Q: What is the target?

A: It is a helix-turn-helix transcriptional regulator from Hyphobacterium, possibly just one domain. The site combines its N-terminal loop, M1 to L6, with helical residues including R14, Y15, V46, D47 and D50.

Q: The target sequence is: MTPDFLLTPKQAARYLNLAEISLAKWRVDGTGPEYFKLGRAVRYRVDSLDAWLEERLQRSTSETRPANR

The starting binder, a nanobody, is: QVQLQESGGGLVQAGGSLRLSCAASGRTSSLRAMGWFRQAPGKEREFVAAVLLRVGLTYYADSVKGRFTISRDNAKNTVFLQMNSLKPEDTAVYYCAGQGYGERYFSVESINYWGKGTQVTVSS

Modelled complex:
Amino acid sequence: MTPDFLLTPKQAARYLNLAEISLAKWRVDGTGPEYFKLGRAVRYRVDSLDAWLEERLQRSTSETRPANR
Amino acid sequence: QVQLQESGGGLVQAGGSLRLSCAASGRTSSLRAMGWFRQAPGKEREFVAAVLLRVGLTYYADSVKGRFTISRDNAKNTVFLQMNSLKPEDTAVYYCAGQGYGERYFSVESINYWGKGTQVTVSS
């Protein structure tokens, strides 16, 4: 059996080192990490959080230049 | 680049206890999760327990729930596996496993770093 790491909004905020209210705002805006609902409960997969961070890292390093050595 | 070193294995009677340790060194900030797998002779390596390092969430194989506890030292580079109520079927080589970011599952195929393994033998 392989575990599927599912996090509550509070745990996800701690994982990302962000405020929980930021995640809540982004759920409304449609701009944050992917999430899903189990009934009324919001859950985040850890790989979705990782992917969202990776996308942000690529944008923040938009000065990526062609290899020159 | 992470190196994992297990310790704490040995011979124990059924019903007994052992505590395994795994010390991580190197670029330990690259680790998202650590855990344990085990492999008995003639069997495939199987999941035992894992911890998601940043939040401390723990996961266990059904066969060890209630008997084994994975924990992490606050110094953050060592995980432990407390094994209670040991049974002969727990006999195996136990491997520490470390996983980086981006993987969905904690599976043999997604593990980036393996320890050398430590033998646990439970006699009846």

How should I read the results?

A: Every structure and binding effect here is computed, not measured. Numbering is sequential along each chain, rather than by an antibody scheme. Substitutions are always in the nanobody, and each mutant is built on and compared with the running best.

Q: What do L52F, Y59H and Y105P do together?

A: In CDR2, L52 touches target F5, L7, Y15 and V46, and Y59 touches P3 and F5; Y105 in CDR3 meets target D4. The mutant scores below the starting design, which stays the running best. It has no reliable pose, so the cause is unclear.

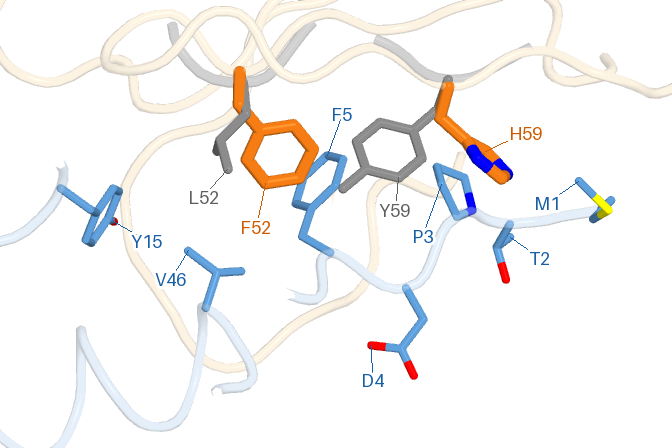
L52F and Y59H overlaid on the earlier pose near target P3, F5 and Y15, with old side chains gray, new ones orange and target residues blue. Throughout, dashed lines are the polar contacts of just the one model drawn; the text counts only contacts that most of the models share.

Q: And R32K with Y59I?

A: R32 in CDR1 contacts target F5, Y15 and V46 and forms a salt bridge with D50, while Y59 covers P3 and F5. The pair is expected to enhance affinity and becomes the running best. K32 bridges to both D47 and D50, and I59 adds contact with D4. Lysine may suit this acidic patch, though either substitution could be responsible.

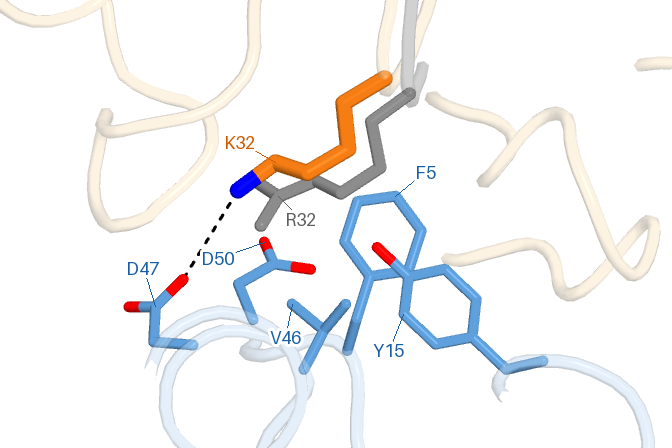
R32K with target F5, Y15, V46, D47 and D50.

Q: What about Y101R?

A: Y101 in CDR3 only grazes target Y15 and D50. Replacing it is predicted to be strongly deleterious, and no dependable pose emerges. Those light contacts don't explain the loss, but a nearby acid evidently does not guarantee that arginine fits.

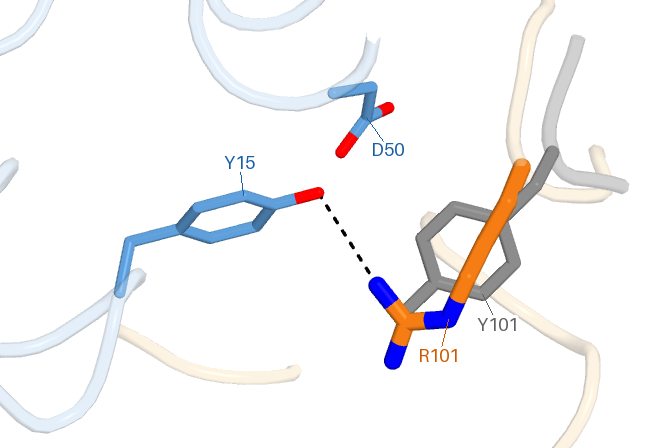
Y101R with target Y15 and D50.

Q: How do A33V, R54E and I59V fare?

A: A33 in CDR1 touches target F5, R54 in CDR2 lies against Y15 and hydrogen-bonds to its backbone, and I59 meets P3, D4 and F5. The mutant scores far below the running best. Its placement is uncertain, and the charge reversal cannot be separated from the two size changes.

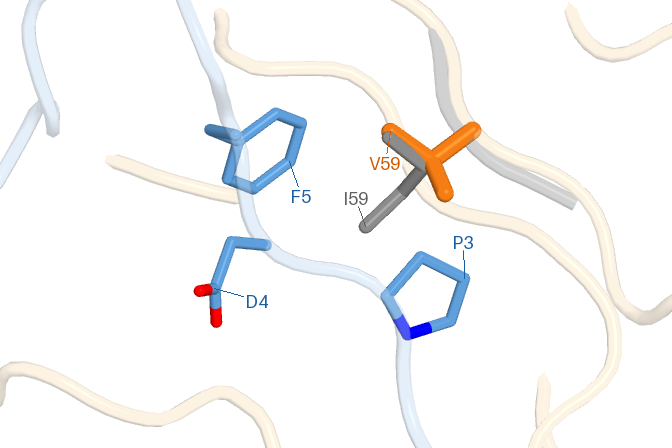
I59V overlaid on the earlier pose by target P3, D4 and F5.

Q: What happens with L57I and Y105F?

A: L57 in CDR2 rests on target F5 and L7, and Y105 on D4. Together the substitutions are computed to be unfavorable. I57 trades F5 for Q11, while F105 adds T2. Losing nonpolar contact with F5 may matter, as may losing the tyrosine hydroxyl.

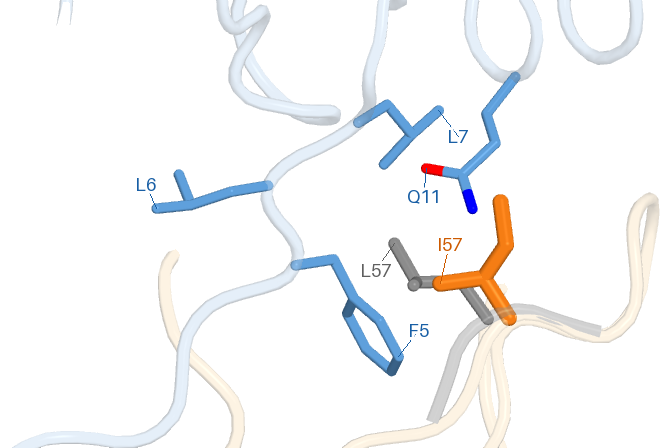
L57I with target F5, L6, L7 and Q11.

Q: Suppose V55I is paired with E103H?

A: V55 in CDR2 contacts target R14 and Y15, and E103 in CDR3 brushes D47. This mutant scores above the running best and replaces it. I55 also reaches L7 and Q11, H103 skims V46 and D47, and the nanobody's R104 switches its salt bridge from D47 to D4. Extra packing could help, as could removing a negative charge beside D47.

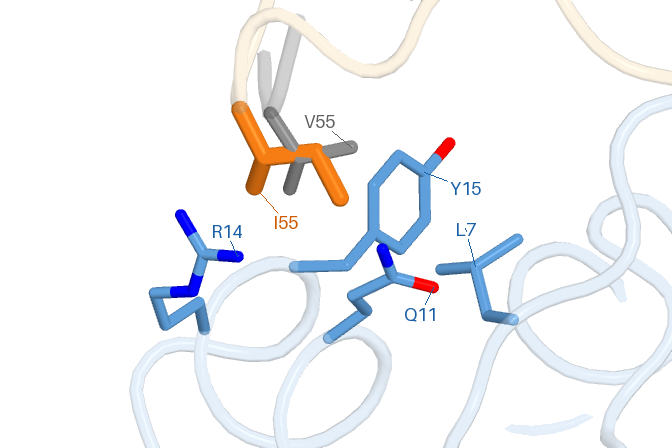
V55I with target L7, Q11, R14 and Y15.

Q: What does R54I do alone?

A: R54 leans on target Y15 and hydrogen-bonds to its backbone. The substitution is predicted to be beneficial and is carried forward. I54 keeps the Y15 contact without that bond, and the backbone of nanobody G102 regains a hydrogen bond to target D50. Nonpolar contact may be all this spot needs, without the cost of immobilizing a long, charged side chain.

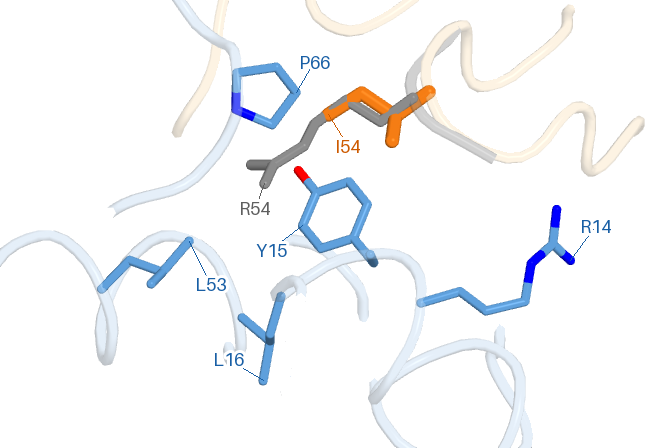
R54I with target R14, Y15, L16 and L53.

Q: And Y101L with R104L?

A: Y101 touches target D50. R104, also in CDR3, forms a salt bridge with D4 and lies against D47 and the like-charged R45. The pair is expected to reduce affinity sharply. L101 makes no lasting contact, L104 keeps only D47, and G102 loses its hydrogen bond. Leucines probably make poor partners for this charged surface.

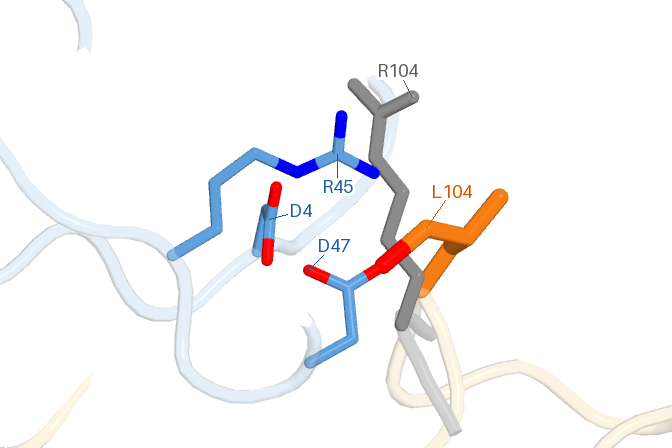
R104L with target D4, R45 and D47.

Q: What of S30G and Y101V?

A: S30 in CDR1 has only a glancing contact with target N68, and Y101 sits against D50. The result is computed to be unfavorable. G30 has no stable contact, V101 still reaches D50, and R104 loses its salt bridge to D4. A smaller residue at 101 may support CDR3 less well, though glycine could also loosen CDR1.

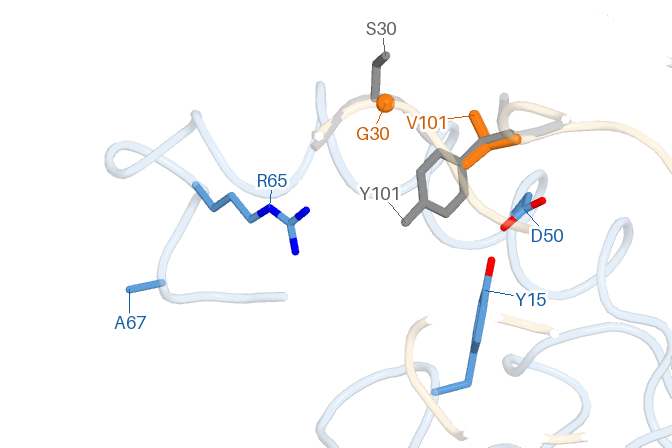
Y101V and S30G with target Y15, D50, R65 and A67.

Q: How about A50L, I55V and L57F?

A: All lie in CDR2. A50 hardly reaches target F5, I55 contacts L7, Q11, R14 and Y15, and L57 touches F5 and L7. The combination is expected to enhance affinity and becomes the running best. The nanobody shifts: L50 covers P3 and F5, V55 keeps Y15, and F57 moves onto R14 and Y15. Framework residue F47 gains target M1, and K32 exchanges its D50 salt bridge for D47. The larger side chains plausibly cover the target's aromatic rings better, but no single substitution can take the credit.

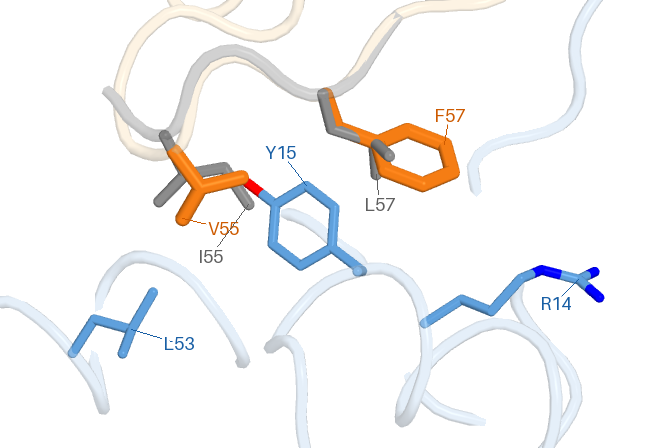
I55V and L57F by target R14, Y15 and L53, with the old binder overlaid on the new pose.

Q: What follows from I54N, V55L and F57S?

A: In the shifted pose, I54 touches target D50, V55 touches Y15, and F57 lies against R14 and Y15. This mutant scores far below the running best and cannot be placed reliably. Making two hydrophobic residues polar may strip away useful packing.

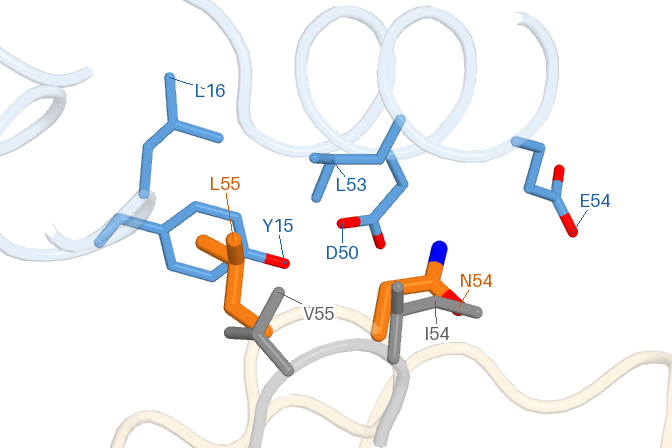
V55L and I54N overlaid on the earlier pose near target Y15, D50 and L53.

Q: And L50A, Y101R and F106W?

A: L50 and CDR3's F106 both contact target P3 and F5, and F106 forms a backbone hydrogen bond with P3. Y101 now touches D47 and hydrogen-bonds to D50. The set is predicted to be strongly deleterious, with no trustworthy pose. Y101R was poor on its own earlier, so this says little about the other two.

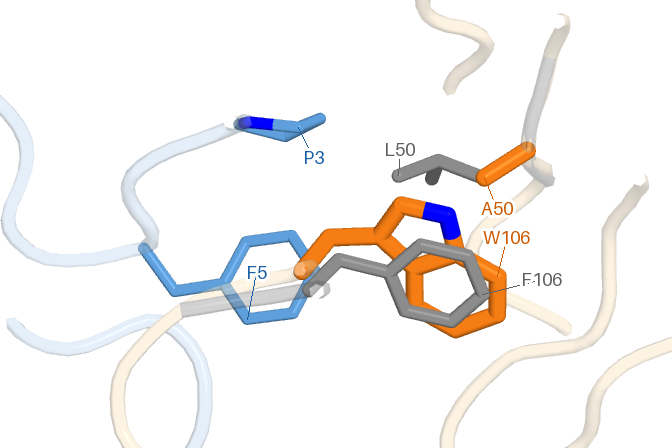
F106W and L50A overlaid on the earlier pose by target P3 and F5.

Q: What if L50A comes with K32P?

A: L50 covers target P3 and F5, while K32 touches F5 and forms a salt bridge with D47. The pair is computed to be highly unfavorable. The pose moves, leaving P32 just grazing Y15 and A50 just grazing F5. Losing both the charge pair and the cover over F5 is a likely reason, and proline may also distort CDR1.

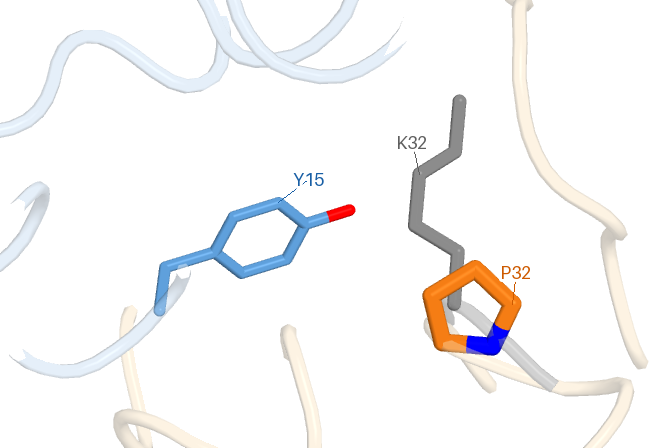
K32P by target Y15, with the old binder overlaid on the new pose.

Q: How does I59W fare?

A: I59 rests against target P3. Tryptophan is expected to reduce affinity greatly. It reaches P3, F5 and L7, but nanobody F47 loses M1, L52 loses V46, and K32 swaps D47 for D50. The bulky ring seems to gain its contacts by disturbing the fit elsewhere.

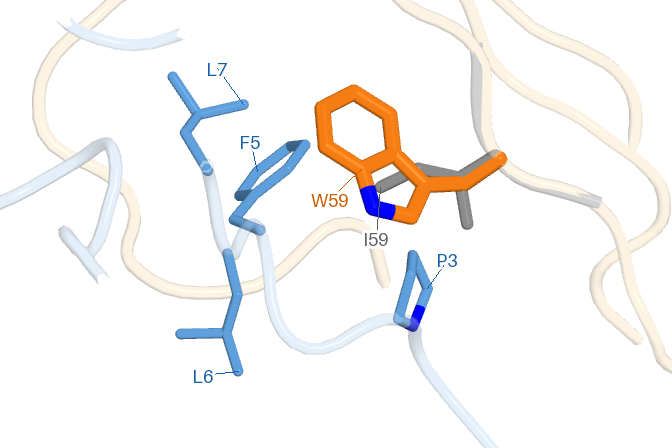
I59W by target P3, F5, L6 and L7, with the old binder overlaid on the new pose.

Q: What about I54F with Y101D?

A: Both original residues touch target D50, and Y101 also hydrogen-bonds to it and meets D47. The mutant scores far below the running best. Its pose is unresolved, but aspartate beside two target acids would probably be repelled. The effect of I54F alone is unknown.

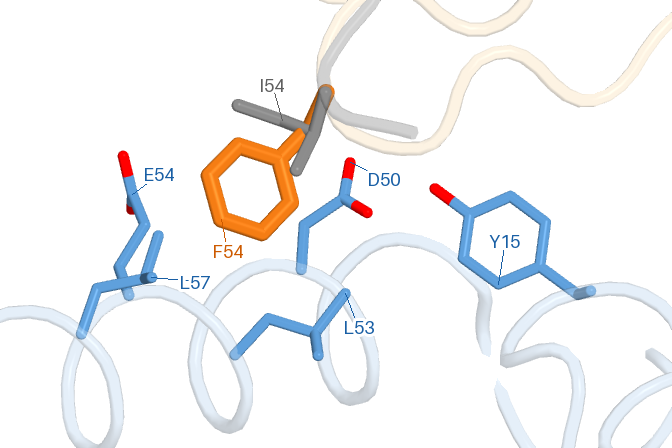
I54F overlaid on the earlier pose near target Y15, D50, L53 and E54.

Q: And R104S with F106N?

A: R104 forms a salt bridge with target D4, touches L6 and makes a backbone hydrogen bond with F5. F106 bonds likewise with P3 and contacts P3 and F5. These substitutions are predicted to be highly deleterious, and no credible pose results. Small polar side chains could keep the backbone bonds in principle, but would presumably forfeit the charge pair and aromatic packing.

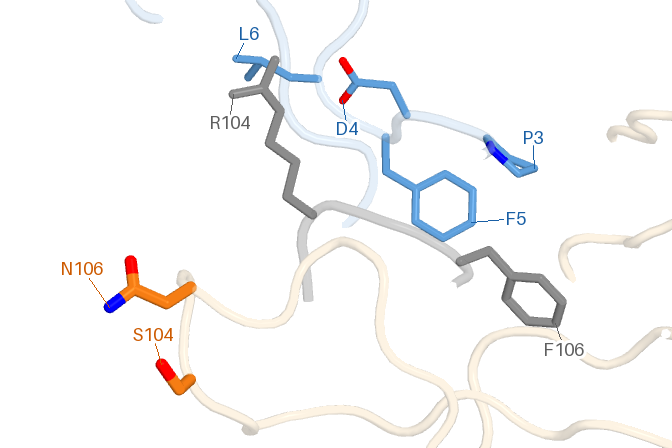
F106N and R104S overlaid on the earlier pose by target P3, D4, F5 and L6.

Q: What do F57Q and R104N do?

A: F57 lies against target R14 and Y15, and R104 engages D4, F5 and L6. The pair is expected to reduce affinity severely. The binding geometry is uncertain, though neutral amides would likely replace neither the ring nor the positive charge.

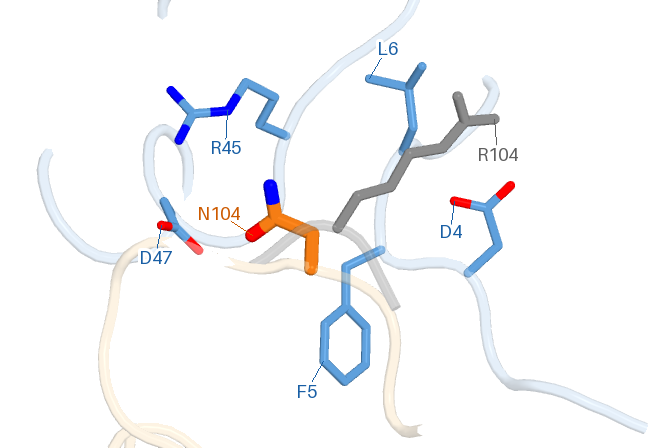
R104N overlaid on the earlier pose near target D4, F5, L6, R45 and D47.

Q: How about G102P and S107R?

A: Within CDR3, the G102 backbone hydrogen-bonds to target D47, and S107 skims T2. The mutant is computed to be very unfavorable and lacks a convincing pose. Proline has no backbone NH to donate and restricts the loop, which may explain this, although S107R could contribute.

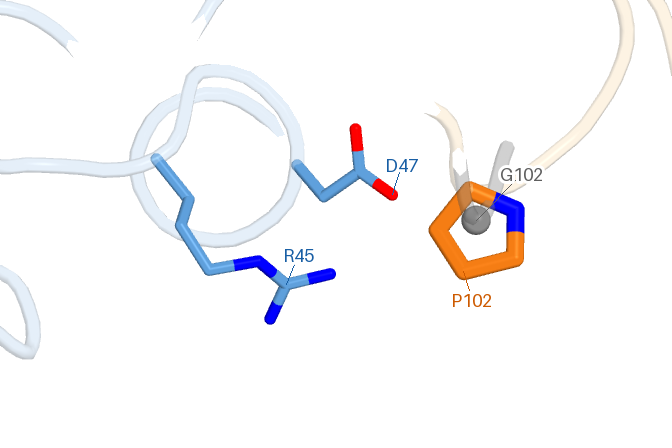
G102P overlaid on the earlier pose by target R45 and D47.

Q: And Y105F by itself?

A: Y105 touches target T2 and D4. Removing its hydroxyl is predicted to be strongly deleterious. F105 keeps D4 but loses T2. The hydroxyl may suit this polar edge, though the contacts don't account for so large an effect.

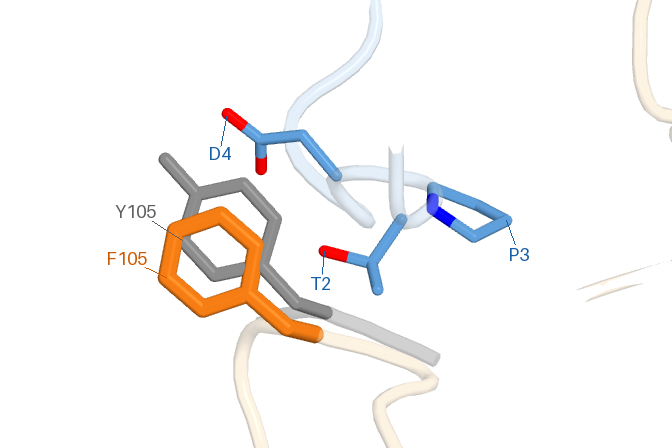
Y105F with target T2, P3 and D4.

Q: Which design is best overall?

A: It carries R32K, A50L, R54I, L57F, Y59I and E103H, with position 55 back at valine. It scores far above the starting design, and its interface is predicted with confidence.

Its sequence is: QVQLQESGGGLVQAGGSLRLSCAASGRTSSLKAMGWFRQAPGKEREFVALVLLIVGFTIYADSVKGRFTISRDNAKNTVFLQMNSLKPEDTAVYYCAGQGYGHRYFSVESINYWGKGTQVTVSS

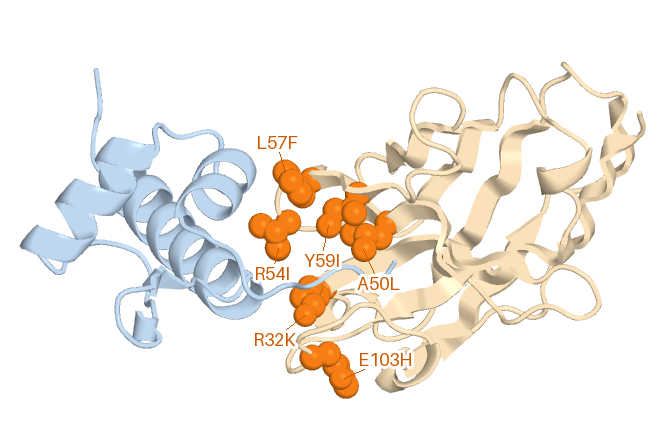
The final complex, with the target pale blue, the binder pale orange and side chains that differ from the start as orange spheres.

Q: So what does this target want from a binder?

A: The predictions favor hydrophobic cover for target P3 and F5, supplied by nanobody F47, L50, L52, I59 and F106, and for target Y15, supplied by L52, V55 and F57. Isoleucine is preferred to arginine at 54. The target's acids call for well-placed partners: K32 and the G102 backbone for D47, Y101 for D50, and R104 for D4. CDR3 also pairs its backbone with target P3 and F5, with Y105 alongside T2 and D4.

The clearest things to avoid, each computed to be unfavorable alone, are tryptophan at 59, arginine at 101 and phenylalanine at 105. Combined substitutions argue more tentatively against proline at 32 or 102, other replacements for Y101, loss of the charge at 104, and polar residues at 54, 57 or 106.